# Interface edits in a minibinder against protease synthase and sporulation protein PAI 2

The target is the bacterial protease synthase and sporulation protein PAI 2.

Target sequence: MYIPKHFEPDDQAAQFFLDAINSGHLVTNSTSGLASTFIPVLYRTASKSIVGHLARGNPQWSLATAQEALFITTVNDAYISPSWYASKQLHGKVVPTWDYMIAHVYGDLIIHDDVDWLRAQVSALTDKFESARPKPWKLDDAPETYVAAQLKAIVGIEIKVTRLEVSFKMSQNKTNEDLDGVIEGLMQEGKRAISEQVKQLRPAPRLPTN

Starting binder sequence: GPSAAIIEKARKMLEKALARAKAQGMFFRTLFILLLLQRLRQMAERGDDDDDDDDDELDDIFDWLKSIEDEDQ

Co-folded model of the target and the binder:
């Protein structure tokens, strides 16, 4: 089966994807050229925005022009050896590649220097990643004067999403025999997550009943 | 191009597959099904146009759906 590599998701698919992203690179333009910072983020469905923060000393936020920002996230990626393909033994017409799933999120950049906004964003980010722990840490567990000082050291960022492009190459158009080799090769190299992702995009053979 | 009836059949099968993929926690399969539903909506908006690529893509979708239906049995 042929599965395309490039998609511009509608609102439903975009929300599903954006709810799952956690981090990536904020790219902005300035008179001094491009700047990029790796940041953790959350998606806000109500405003259709990605939200995060930067260190206040990072000049990216103050030098950014009032222009479109780009957020780049890599969900997963790996080198795919041609030695994993059954086709190498059959006819040798194999070459190396990379498997990947990436997204480009375009939107209008908004800077937030409001302590209530910053506290809410930091708390929401913390709660998301603490929620599954047996004893979740909360922002209120830290001394208030320390938290207040930390909040003064950051600036909030928001990207109001205008366009989302999702691209992936996950061996989805290979034969089942070549895919078996890719899945096993990725597992042998400790790339379990992307190996399981490759499985989800192909028809699984029906297993015999035992 | 594909008929409205065939597009609706594919849509119903994709909605069933979507519910299964969500219940199984299959993030990438869920995302693909959502994207395929989007493509079906675009095909339906075009109607019976002479776009042979829509017929070929729809056949590929049916083949894939049949394979994952068998997976659940």

All structures and binding outcomes described here are computed rather than measured.

## D70K

D70K, in binder helix 3, ranks about level with the starting design, which remains the template (the best design so far). The aspartate only grazes target R206, and the lysine finds no lasting partner, so charge at this peripheral position seems to matter little.

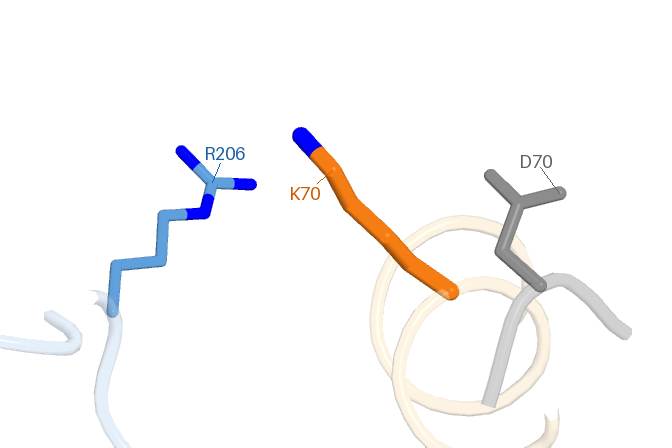
Binder edit D70K beside target R206, with the old side chain in gray, the new one in orange and the target in blue. In every panel, a dashed line is a polar contact in that particular model; some don't hold up in repeat predictions, and the text doesn't count them.

## Q38H

Q38H, in helix 2, leaves computed binding essentially unchanged and is not kept. Glutamine lies against target P9 and D10 and hydrogen-bonds to the backbone of E8 and D10. Histidine preserves all but the bond to D10, which may be why it is tolerated.

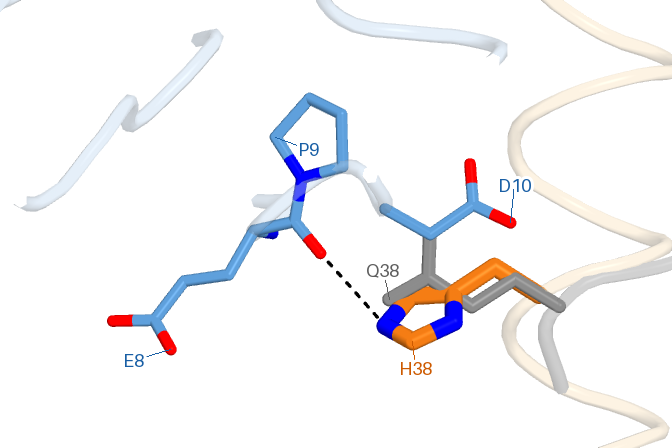
Binder edit Q38H with target E8, P9 and D10.

## T30Y

The helix 2 mutant T30Y scores far below the template. Threonine rests on target F16, and tyrosine keeps that contact while adding packing and a hydrogen bond with Q12. These gains do not explain the drop, although the ring may be too bulky here.

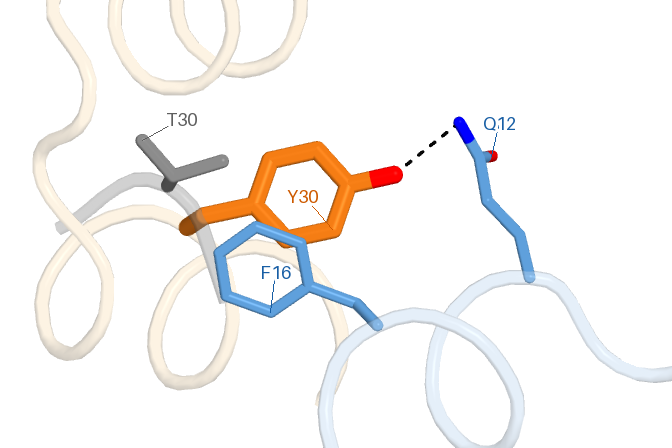
Binder edit T30Y with target Q12 and F16.

## L34F

With L34F, a turn further along helix 2, computed binding goes down sharply. Leucine fits against Q12, A13 and F16 on a target helix, whereas the mutant cannot be placed reliably. A rigid aromatic ring plausibly crowds the space between the two helices.

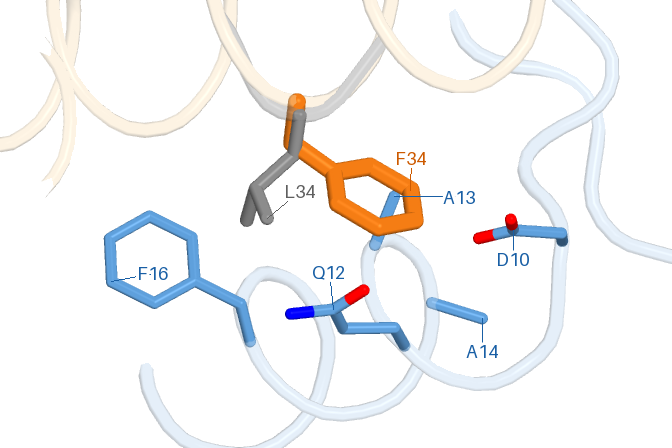
Binder edit L34F laid onto the template's pose, with target Q12, A13 and F16.

## F27L

F27L, at the start of helix 2, ranks far lower than the template. Phenylalanine covers target F16, F17 and A20, and its backbone hydrogen-bonds to Q200. Leucine retains only F16, suggesting that this hydrophobic patch needs the reach and flat face of the ring.

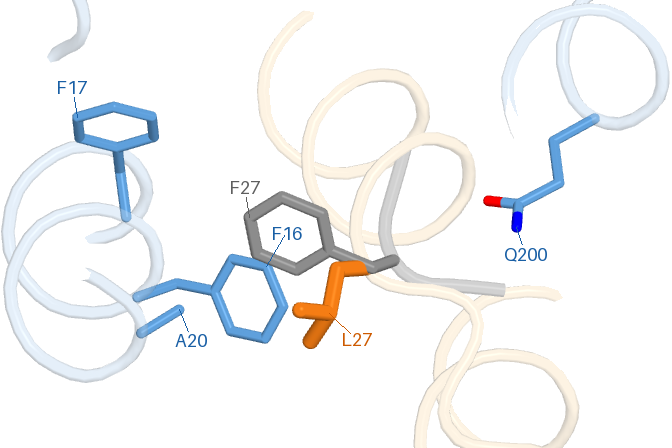
Binder edit F27L with target F16, F17, A20 and Q200.

## F28H, L31V, F32M and R41K

The helix 2 mutant combining F28H, L31V, F32M and R41K heavily underperforms in silico. In the template, binder F28, L31 and F32 meet a largely hydrophobic target surface that includes F17, M101 and F168, while binder R41 forms a salt bridge with target D10. The mutant has no dependable modelled position. Smaller or more polar side chains may cover that surface poorly, but no single edit can be blamed.

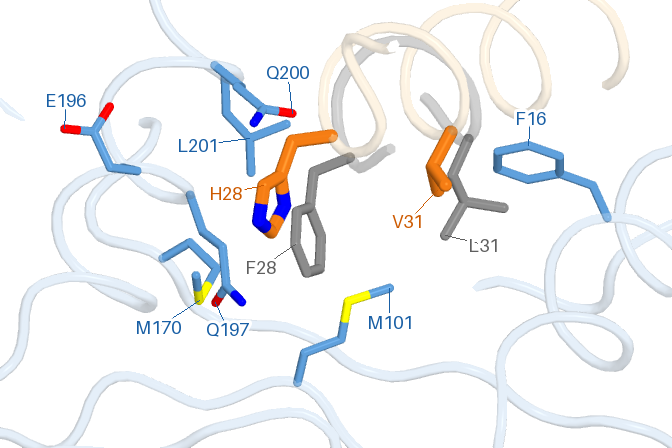
Binder edits F28H and L31V laid onto the template's pose, with target F16, M101, Q197 and Q200.

## F28A

F28A, in helix 2, scores above the template and replaces it. Alanine gives up target V75 and M101, keeps Q197 and Q200, including its backbone hydrogen bond to Q200, and adds L201.

Elsewhere, binder F27 reaches target M101, binder F32 trades target F168 for M1, and binder E71 leaves target A204. Removing the ring may let the helix settle into a better fit.

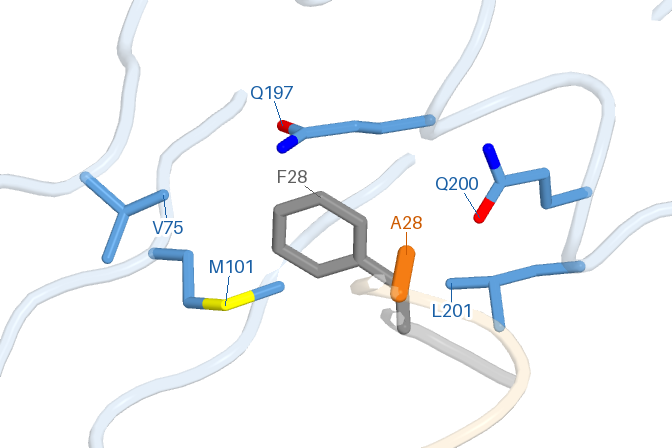
Binder edit F28A with target V75, M101, Q197, Q200 and L201.

## T30S

Computed binding goes up with T30S, which is carried forward alongside F28A. Serine contacts target F16 just as threonine does, while binder K22 gains contact with F16 and binder F27 recovers its backbone hydrogen bond to target Q200. Taken with T30Y, this suggests that a small side chain at this helix 2 position leaves its neighbors room to engage.

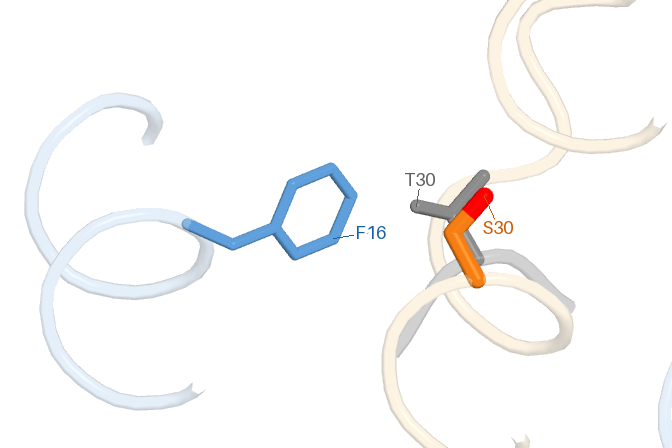
Binder edit T30S with target F16.

## K22L, L35W, D63L and W64E

Together, K22L, L35W, D63L and W64E rank far lower than the template. Before the edits, K22 in helix 1 touches target F16, and L35 in helix 2 meets target F7 and F168. In helix 3, D63 skims target A204, while W64 contacts target M1 and P203 and hydrogen-bonds to the R202 backbone.

The mutant's placement is too uncertain to assign contacts. Crowding at binder position 35 and loss of the tryptophan at 64 are possible causes that cannot be separated.

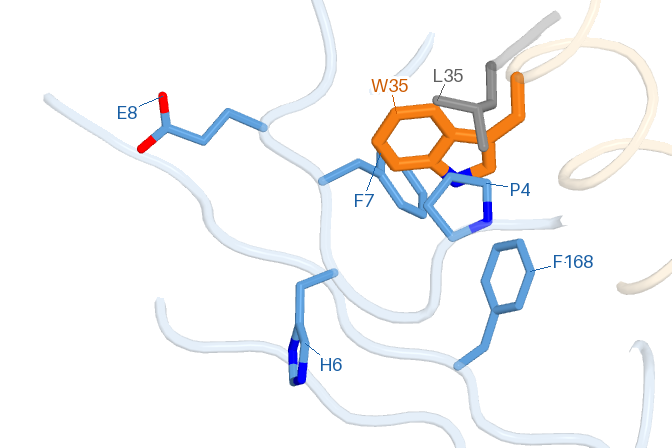
Binder edit L35W laid onto the template's pose, with target P4, F7 and F168.

## D63Y

D63Y, in helix 3, underperforms the template in silico. The aspartate is only just within reach of target A204, whereas tyrosine lies against both A204 and P205. The added packing leaves the decline unexplained.

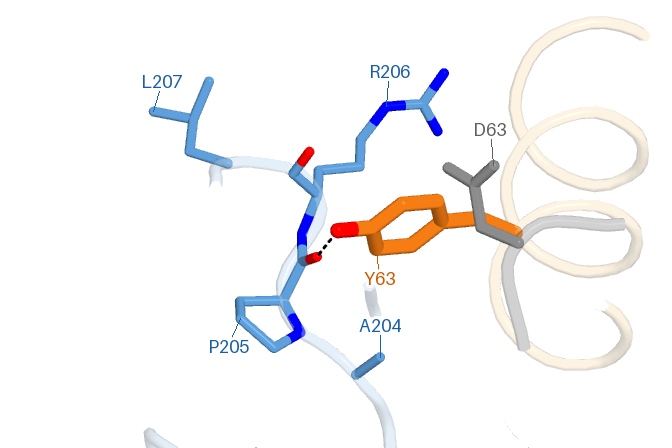
Binder edit D63Y with target A204, P205, R206 and L207.

## L31F, F32Y, D59Q and S67F

The mutant carrying L31F, F32Y, D59Q and S67F ranks higher and becomes the template. In helix 2, F31 keeps the leucine's contacts with target F16, F17 and F168, and exchanges F7 and M101 for P9, A13 and V166. Binder Y32 retains target L201 and moves from M1 and I3 to F168.

In helix 3, serine 67 touches only target A204, but phenylalanine extends along the loop from R202 to P205. Binder position 59 has no persistent contact in either form. Broader nonpolar packing by F31 and F67 is a plausible explanation, though the gain belongs to the set as a whole.

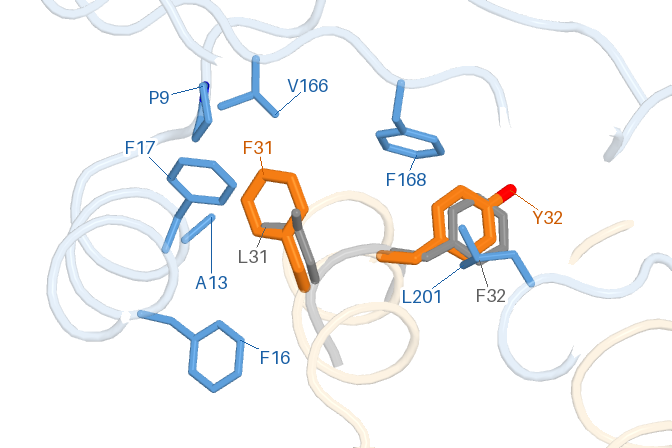
Binder edits L31F and F32Y with target P9, A13, F16, F17, V166, F168 and L201.

## M26Y

M26Y, in the loop before helix 2, scores about the same as the template, so methionine stays. Both side chains rest against target Q200, and the ring picks up no further partner.

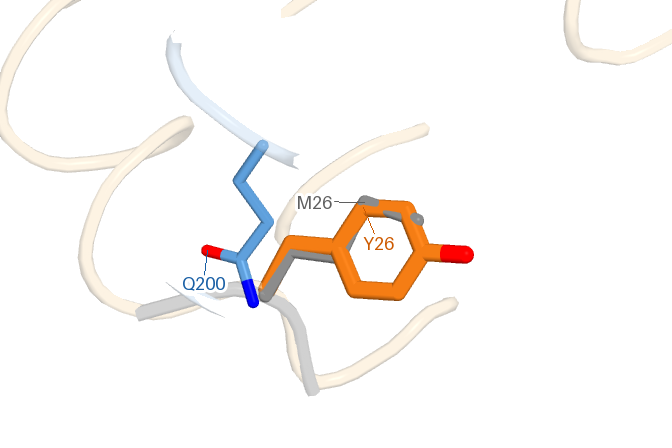
Binder edit M26Y with target Q200.

## K22E, F27L, L34K and F67V

Computed binding goes down steeply with K22E, F27L, L34K and F67V. Binder E22 nearly loses target F16, and binder L27 makes only glancing contacts where phenylalanine covers target F16, F17, A20 and M101. Binder K34 loses target Q12 and brings a charge near the nonpolar A13 and F16.

In helix 3, V67 only brushes target R202 and P203, although binder W64 gains target A204. F27L, costly on its own earlier, probably contributes, but the other edits may too.

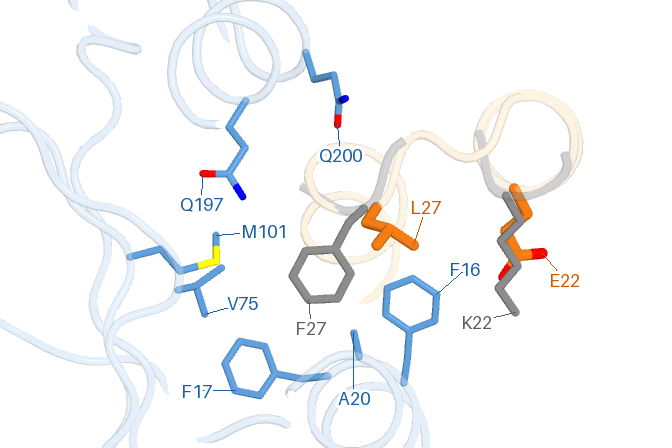
Binder edits F27L and K22E with target F16, F17, A20, M101 and Q200.

## K22R, F27L, A28F and F67D

The combination of K22R, F27L, A28F and F67D scores below the template. Binder R22 stays on target F16, while L27 again makes only marginal contact. The restored binder F28 reaches target M101 and M170. Binder F31 also gains M101, and binder Y32 adds target A204 and a hydrogen bond to the P205 backbone.

Helix 3 loosens, as D67 has no stable partner and W64 loses target R202 and P203. The new helix 2 contacts may partly compensate, since the drop is milder than in the other F27L mutants.

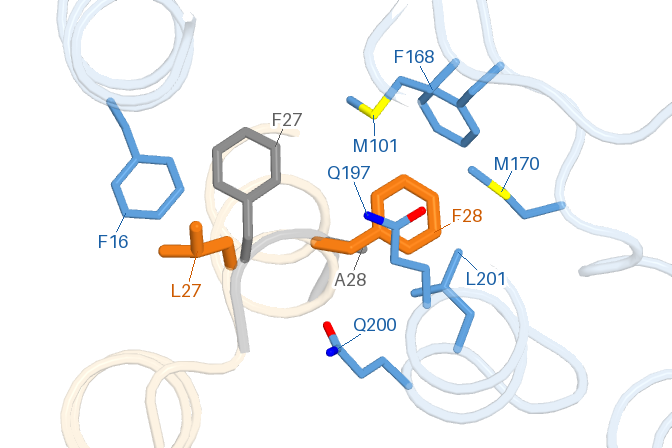
Binder edits A28F and F27L with target F16, M101, M170, Q197, Q200 and L201.

## S30V, F31I, Q38N and E71D

With S30V, F31I, Q38N and E71D, the design ranks far lower. In helix 2, V30 still meets target F16 but restores a branched side chain. Binder I31 keeps target F16 and F17 and gains F7, but loses P9, A13, V166 and F168. Binder N38, a methylene shorter than glutamine, loses its hold on the target loop from E8 to D10.

Binder Y32, L35 and R39 gain contacts with target Y2 or P4, and L35 leaves target P9. Position 71 in helix 3 only grazes target K199 either way. The losses at 31 and 38 are likely contributors, though neither is isolated.

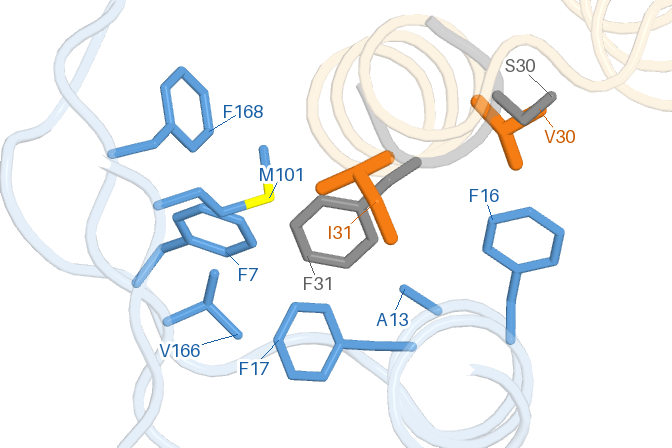
Binder edits F31I and S30V with target F7, A13, F16, F17, V166 and F168.

## The final design and what the predictions favor

The best design carries F28A, T30S, L31F, F32Y, D59Q and S67F. It ranks far higher than the start, and its interface is predicted with confidence.

Final binder sequence: GPSAAIIEKARKMLEKALARAKAQGMFARSFYILLLLQRLRQMAERGDDDDDDDDDELQDIFDWLKFIEDEDQ

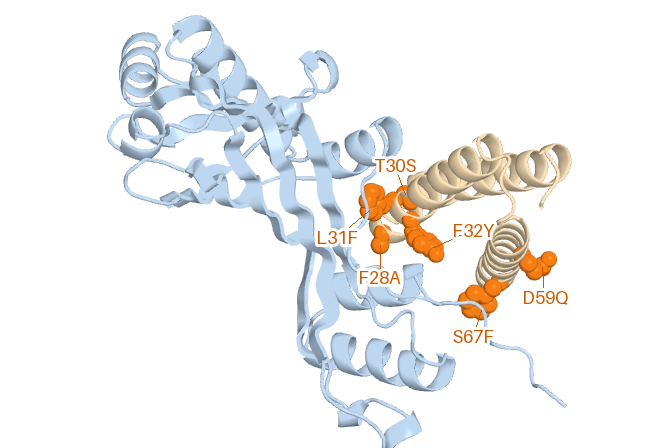
The final complex, with the target in pale blue, the binder in pale orange and side chains that differ from the start as orange spheres.

The predictions favor a binder helix that covers the hydrophobic target surface around F16, F17, M101 and F168 with aromatic rings set beside small residues. Single edits support phenylalanine at binder position 27, alanine at 28, serine at 30 and leucine at 34. Support for F31 and Y32 comes from combined edits, as does that for W64 and F67, which lie along the target loop from R202 to P205.

The favored designs also keep polar anchors. The backbone at binder positions 28 and 29 hydrogen-bonds to target Q200, binder R41 pairs with target D10, and glutamine or histidine at binder position 38 reaches the target E8 backbone. Positions 26 and 70 tolerate the edits tried.

The predictions disfavor leucine at binder position 27 and the bulky rings tried at 28, 30, 34 and 63, even where a ring adds contacts of its own.